# Mutating a minibinder against a ribonuclease P protein

The starting design is a 92-residue minibinder set against the ribonuclease P protein component of a Clostridiaceae bacterium. Every structure and effect described here is predicted, and none comes from a binding measurement.

Target sequence: MTKTVALKKNYEFSRVFRRGKQLRAKTVSLCYYRNSYGINRLGVTTPRKVGGAVVRNRLKRLLRESYREYRDDLEPGWDIVLLAKRGQDMPTYHEIHRDLGILLNRAGLLRQKSQGKS

Starting design: MKVKSAEEAFAYMYKFVMENEEDIPEEMIEWYKNSYEEVKNSKSGKSYKEILEKYKDDSLRGFLMLMRLLDVPNPEEIAKELKEILDKEINQ

Structure prediction before any mutation:
Amino acid sequence: MTKTVALKKNYEFSRVFRRGKQLRAKTVSLCYYRNSYGINRLGVTTPRKVGGAVVRNRLKRLLRESYREYRDDLEPGWDIVLLAKRGQDMPTYHEIHRDLGILLNRAGLLRQKSQGKS
Amino acid sequence: MKVKSAEEAFAYMYKFVMENEEDIPEEMIEWYKNSYEEVKNSKSGKSYKEILEKYKDDSLRGFLMLMRLLDVPNPEEIAKELKEILDKEINQ
């Protein structure tokens, strides 16, 4: 079973923001940057305005759980940072999962299962 | 915008980050603080242009990313103006 590898250091997070590409949806922003490690690494973050520590930790957990559902379908070799967004209401897991899938697909990070090359 | 020097360009970007700190990832706040302090502290030294070159592309791309994240209108135009100021001072 493949385990999620995390970004650990602040400069690794900021490097993805500074050098990567960004796509945005209602509940999630996706930032991604090619690495040289041949594996994917995940960082999750939230702005302080989404709420206090309990709310922010809940959003970070939802992001990690949603990412786990796509983890085995991702192209390798990417540093990925997910930012939770909050409007008037707390986003649901379903909304985050759907938005993340849309963004991963638009970024070209989802590999096509059983699809041959054209 | 009324930015006329490279130091002022970095100050402008750091001010934006601090004014929006509740909307911006902590990791980027720290990065902009550190890059601005290094630029500011190097202004009177012989390595100033090297420090500006070290931070130019990362600061501009990061700022563009943050402006897009916060839905700032015309972020590319703002980044272009900052780039022209930095390029001018690096190239004299």
């Amino acid at each position: 079973m493949t385990k999620t590898v995390a970004l650990k250091k602040n400069y690794e997070f900021s490097r993805v923001f500074r050098r990567g590409k960004q796509l945005r949806a209602k509940t999630v922003s996706l930032c991604y940057y090619r690495n040289s490690y041949g594996i994917n690494r995940l960082g999750v973050t939230t702005p302080r305005k989404v709420g206090g520590a309990v709310v922010r930790n809940r959003l970070k957990r939802l992001l990690r759980e949603s990412y786990r559902e796509y983890r085995d379908d991702l192209e390798p070799g990417w540093d990925i940072v997910l930012l939770a967004k909050r409007g008037q209401d707390m986003p649901t897991y379903h909304e985050i999962h759907r938005d993340l899938g849309i963004l991963l697909n638009r970024a070209g990070l989802l590999r096509q299962k059983s699809q041959g090359k054209s | 915008m009324k930015v006329k020097s490279a130091e002022e360009a970095f100050a402008y970007m750091y001010k934006f980050v601090m004014e929006n700190e509740e909307d911006i990832p902590e990791e980027m706040i720290e990065w902009y603080k550190n890059s601005y302090e290094e630029v500011k502290n190097s202004k009177s030294g012989k390595s100033y242009k090297e420090i500006l070159e070290k931070y130019k592309d990362d600061s501009l791309r990061g700022f563009l990313m943050l402006m897009r994240l916060l839905d700032v209108p015309n972020p590319e135009e703002i980044a272009k103006e900052l780039k022209e100021i930095l390029d001018k001072e690096i190239n004299q």

From the binder's first helix, Glu22 makes backbone hydrogen bonds with target Arg48 and Lys49, while Asp23 pairs with Lys49. The following loop and second helix lie against target Asn10, Phe13, Ser14, Phe17 and Arg18. The third helix meets target Phe17, Arg18, Arg19, Gln22, Arg24, Cys31 and Leu83. All mutations are made in the binder, each on the best design so far.

## Glutamate in place of Asp71

What does a longer acid do in this loop?

Prediction: It is expected to make little difference and is not kept. Asp71 forms a salt bridge with target Arg24, whereas glutamate finds no lasting contact, suggesting that the bridge contributes little.

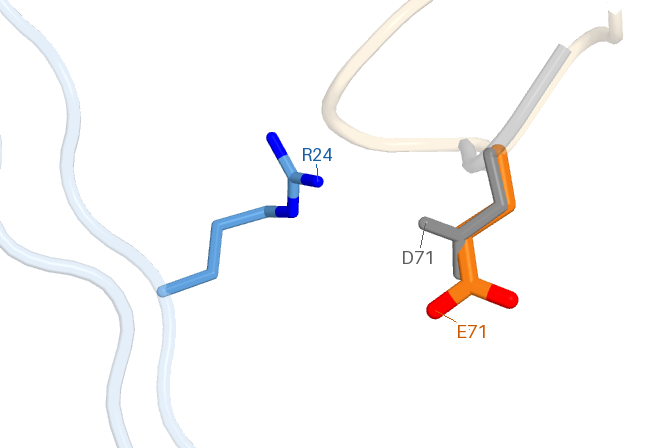
Glutamate (orange) in place of Asp71 (gray), with target Arg24 (blue). These views use one predicted model apiece and draw its polar contacts as dashes; only those that persist from model to model count as bonds in the text.

## Aspartate in place of Gly62

How does the third helix respond to an added acid?

Prediction: This is expected to hurt greatly. Gly62 only grazes target Phe17 and Arg18, and the mutant cannot be placed reliably. There may be too little room for aspartate.

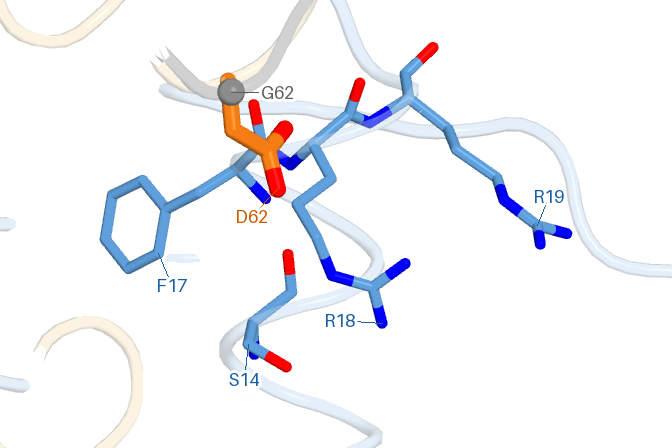
Aspartate in place of Gly62, overlaid on the earlier pose, with target Phe17 and Arg18.

## Phenylalanine in place of Met65

What follows from an aromatic ring further along that helix?

Prediction: The ring is expected to help greatly, and this mutant becomes the best design so far. Both side chains rest against target Phe17, Gln22 and Cys31, but the rigid ring may fill the site better. Elsewhere, binder Pro25 gains contact with target Leu83, and binder Glu27 hydrogen-bonds to target Thr45.

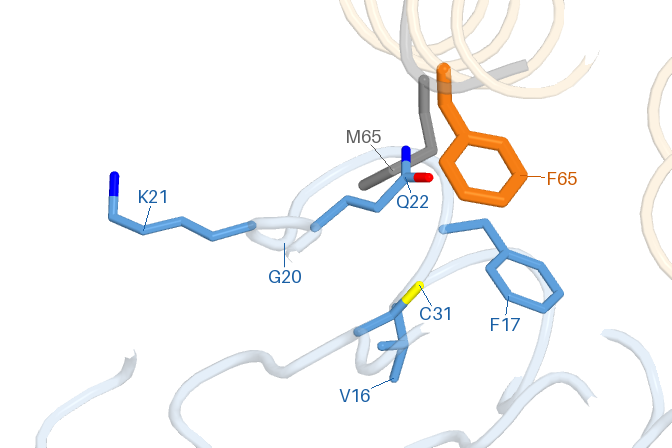
Phenylalanine in place of Met65, with target Phe17, Gln22 and Cys31.

## Leucine in place of Phe65

How does a branched hydrophobic side chain compare?

Prediction: Leucine is expected to hurt badly, so Phe65 stays. Without the ring against target Phe17, Gln22 and Cys31, the binder's placement becomes uncertain. Leucine is shorter than both phenylalanine and methionine and may not span the patch.

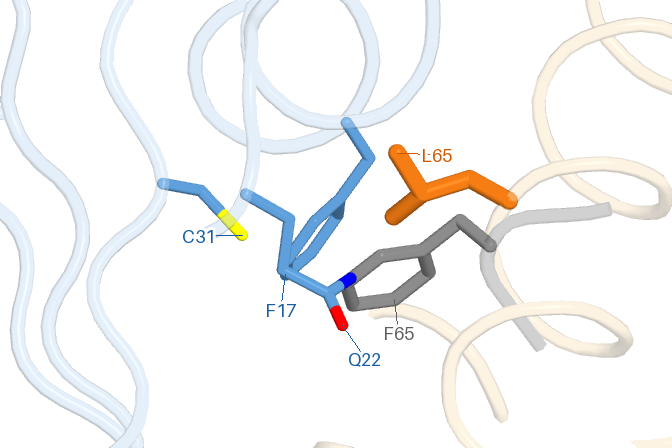
Leucine in place of Phe65, with target Phe17, Gln22 and Cys31.

## Glutamate in place of Asp23

Does an extra methylene group matter in the first helix?

Prediction: It is expected to help and is carried forward with Phe65. Either acid lies against target Lys49 and forms a salt bridge with it. The unchanged contacts do not explain the gain, though longer reach may ease the fit.

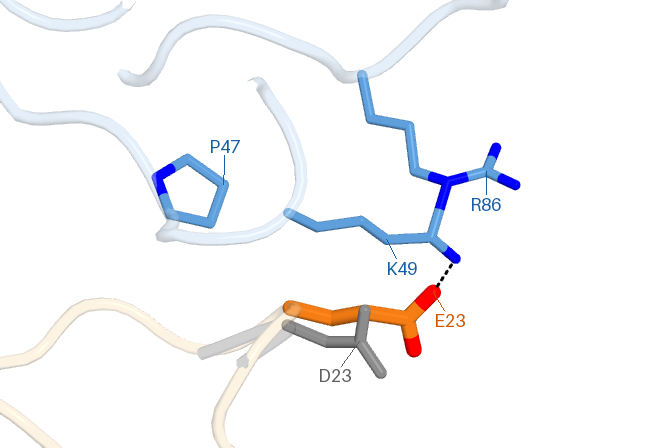
Glutamate in place of Asp23, with target Pro47, Lys49 and Arg86.

## Methionine in place of Arg61

What happens when this third-helix position becomes neutral?

Prediction: The mutation is expected to hurt. Arg61 sits near the like charge of target Arg19, while methionine only brushes target Arg18. Removing a repulsion would ordinarily be favorable, so these contacts leave the result unexplained.

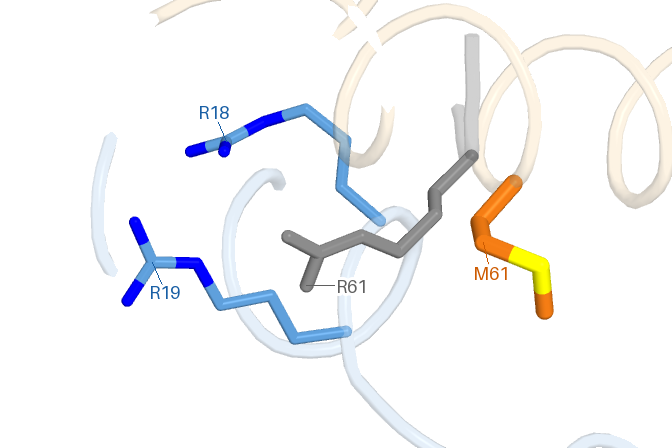
Methionine in place of Arg61, with target Arg18 and Arg19.

## Glutamate in place of Met28

How does an acid fare at this second-helix position?

Prediction: Glutamate is expected to hurt severely. Met28 nestles against target Ser14, Phe17 and Arg18, and the mutant has no dependable binding arrangement. Burying a charge beside Phe17 probably costs more than the nearby arginine repays.

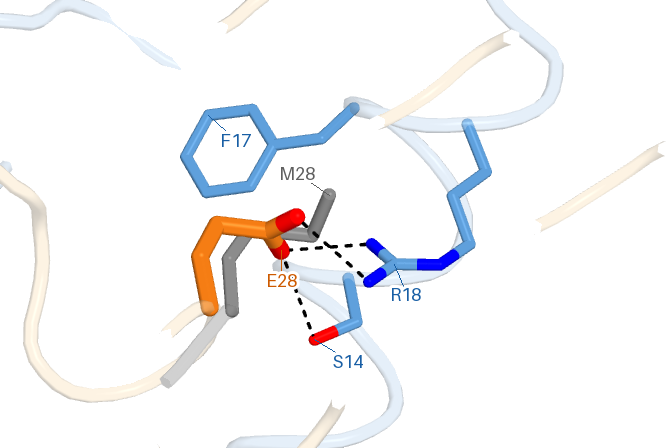
Glutamate in place of Met28, with target Ser14, Phe17 and Arg18.

## Tyrosine in place of Asp58

What comes of trading this third-helix acid for a ring?

Prediction: The trade is expected to hurt greatly. Tyrosine still touches target Arg18 and adds a backbone hydrogen bond, but the salt bridges to Arg18 and Arg19 disappear, probably the main cost. Binder Pro25, Met28 and Glu30 also lose their respective contacts with target Leu83, Ser14 and Asn10.

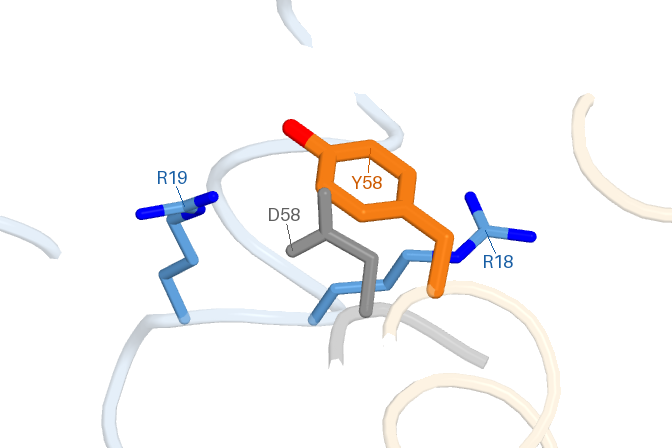
Tyrosine in place of Asp58, with target Arg18 and Arg19.

## Asparagine in place of Pro25

What does a polar residue do between the first two helices?

Prediction: Here it is expected to hurt badly. Pro25 sits against target Phe17 and Leu83, whereas the mutant's position on the target is unresolved. Proline likely supplies both a nonpolar surface and a stiff loop.

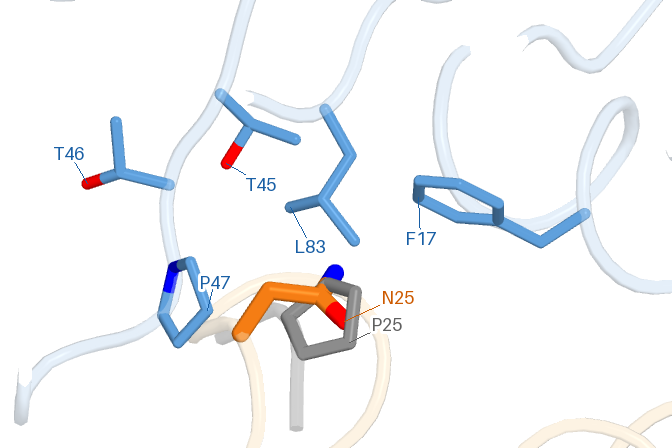
Asparagine in place of Pro25, with target Phe17, Thr45 and Leu83.

## Threonine in place of Glu30

Does shortening this second-helix side chain change anything?

Prediction: No real change is expected, and Glu30 stays. Its hydrogen bond to target Asn10 gives way to a glancing contact, so that bond appears dispensable.

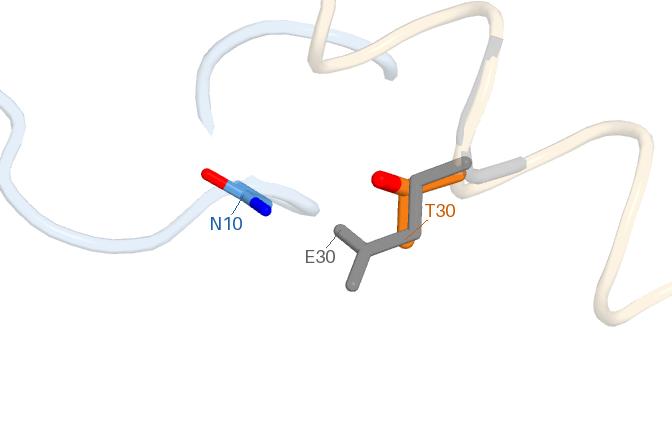
Threonine in place of Glu30, with target Asn10.

## Proline in place of Glu22

How does the first helix respond to proline?

Prediction: Proline is expected to hurt greatly. The backbone hydrogen bonds with target Arg48 and Lys49 survive, but the binder shifts, and its Arg61 no longer sits close to target Arg19. The contacts give no clear cause; proline may strain the helix.

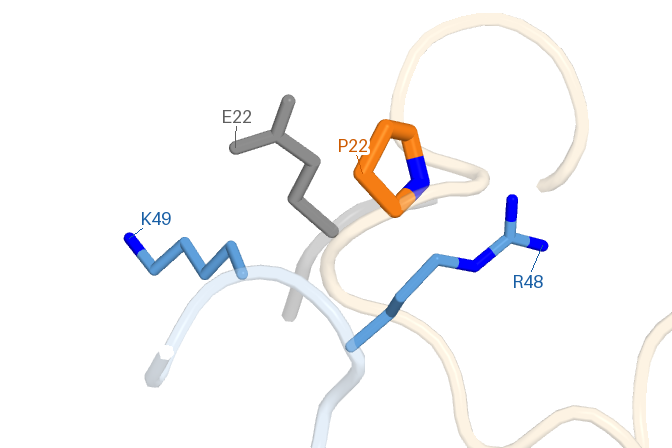
Proline in place of Glu22, with target Arg48 and Lys49.

## Aspartate in place of Gly62, alongside Glu23 and Phe65

Does this mutation behave differently in the updated design?

Prediction: Again it is expected to hurt severely. Glycine now just skims target Arg18, and aspartate once more leaves the placement in doubt, consistent with crowding.

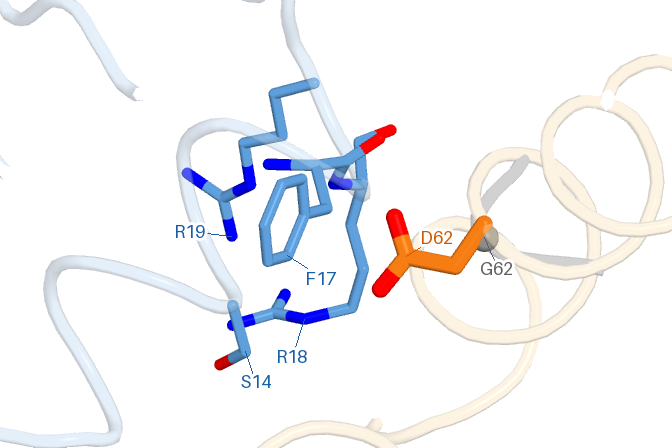
Aspartate in place of Gly62, overlaid on the earlier pose, with target Ser14, Phe17, Arg18 and Arg19.

## Lysine in place of Leu69

What does a positive charge do at this third-helix position?

Prediction: Lysine is expected to hurt badly. Leu69 makes a hydrophobic contact with target Leu83, and no trustworthy complex emerges for the mutant. A charged group probably suits that nonpolar partner poorly.

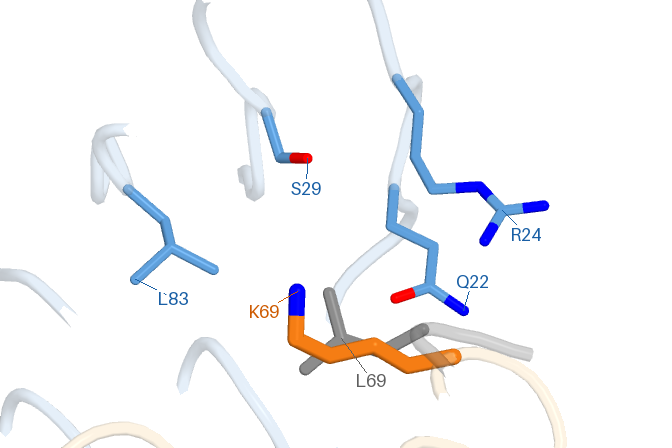
Lysine in place of Leu69, with target Gln22, Arg24 and Leu83.

## Methionine in place of Glu23

How does a neutral side chain of similar length compare?

Prediction: It is expected neither to help nor to hurt, so Glu23 remains. Methionine keeps the contact with target Lys49 without the salt bridge. Since it matches glutamate, which outdoes aspartate, length seems to matter more than charge here.

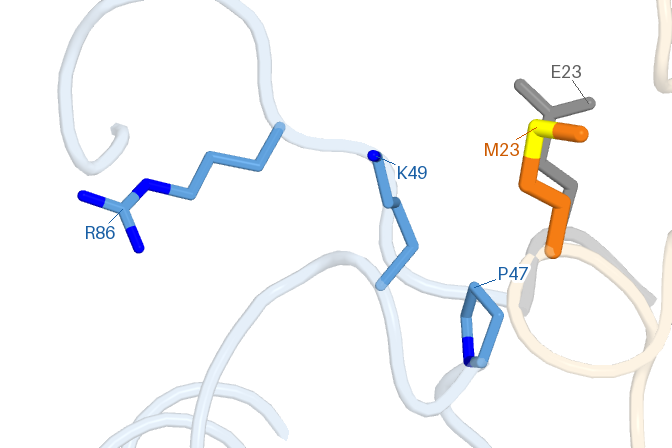
Methionine in place of Glu23, with target Pro47, Lys49 and Arg86.

## Arginine in place of Glu27

What follows from reversing this charge in the second helix?

Prediction: The reversal is expected to hurt greatly. Glu27 fits against target Asn10 and Phe13, while the mutant settles into no clear position. Arginine may be too bulky, or be repelled by this basic target.

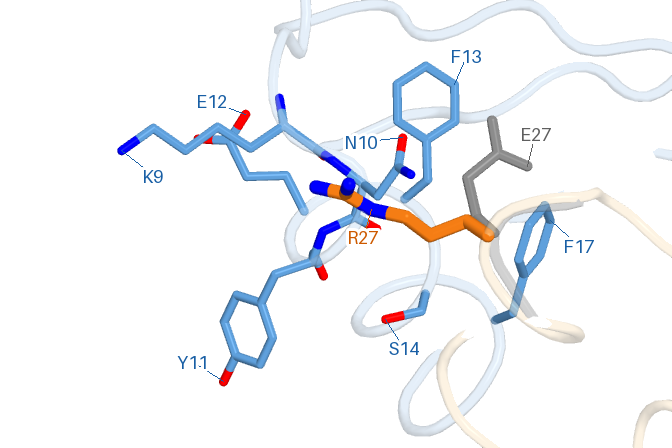
Arginine in place of Glu27, overlaid on the earlier pose, with target Lys9, Asn10 and Phe13.

## Glutamate in place of Asp58

What if this position keeps its charge and gains length?

Prediction: The mutation is expected to help greatly and is kept. Glutamate retains the salt bridges to target Arg18 and Arg19 and lies against both, where aspartate lay against Arg18 alone. Binder Arg61 also loses its close like-charge approach to Arg19. These changes plausibly outweigh the lost hydrogen bond from binder Glu30 to target Asn10.

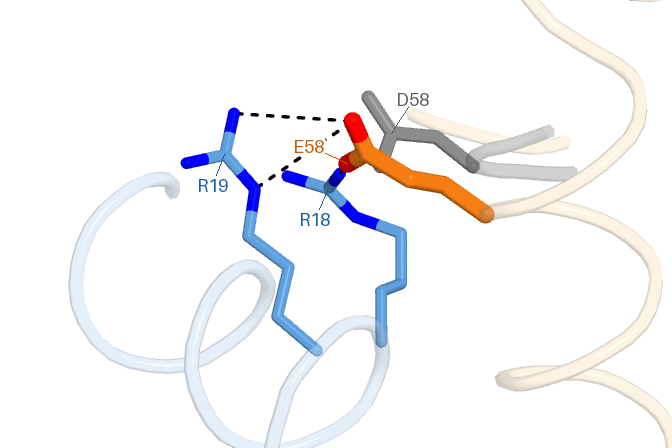
Glutamate in place of Asp58, with target Arg18 and Arg19.

## The design with Glu23, Glu58 and Phe65

The best design overall has glutamate in place of Asp23, glutamate in place of Asp58 and phenylalanine in place of Met65. Together they are expected to help greatly relative to the start, and the interface is modelled with confidence.

Final design: MKVKSAEEAFAYMYKFVMENEEEIPEEMIEWYKNSYEEVKNSKSGKSYKEILEKYKDESLRGFLFLMRLLDVPNPEEIAKELKEILDKEINQ

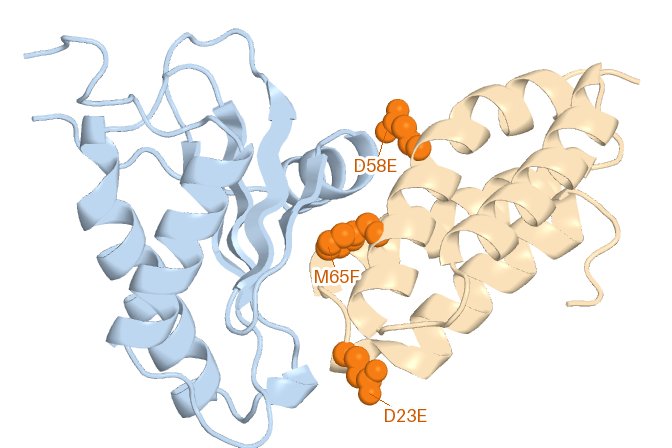
The final complex, with the target pale blue, the binder pale orange, and Glu23, Glu58 and Phe65 as orange spheres.

## What this target wants from a binder

The predictions favor nonpolar cover for target Phe17 and Leu83, supplied by binder Pro25, Met28, Leu69 and an aromatic ring at position 65. Beside this patch, they favor a long acid at binder position 58 to engage target Arg18 and Arg19, and a long side chain, acidic or neutral, at position 23 against target Lys49.

They also favor keeping binder Glu27, Arg61 and Gly62. The polar contacts of binder Glu30 and Asp71 appear to matter little.

The binder changes predicted to be most harmful are charged or polar residues in the nonpolar patch, leucine at 65, tyrosine at 58, aspartate at 62, arginine at 27 and proline at 22. Although the site is rich in positive charge, an acid is favored only where its position and reach suit the target.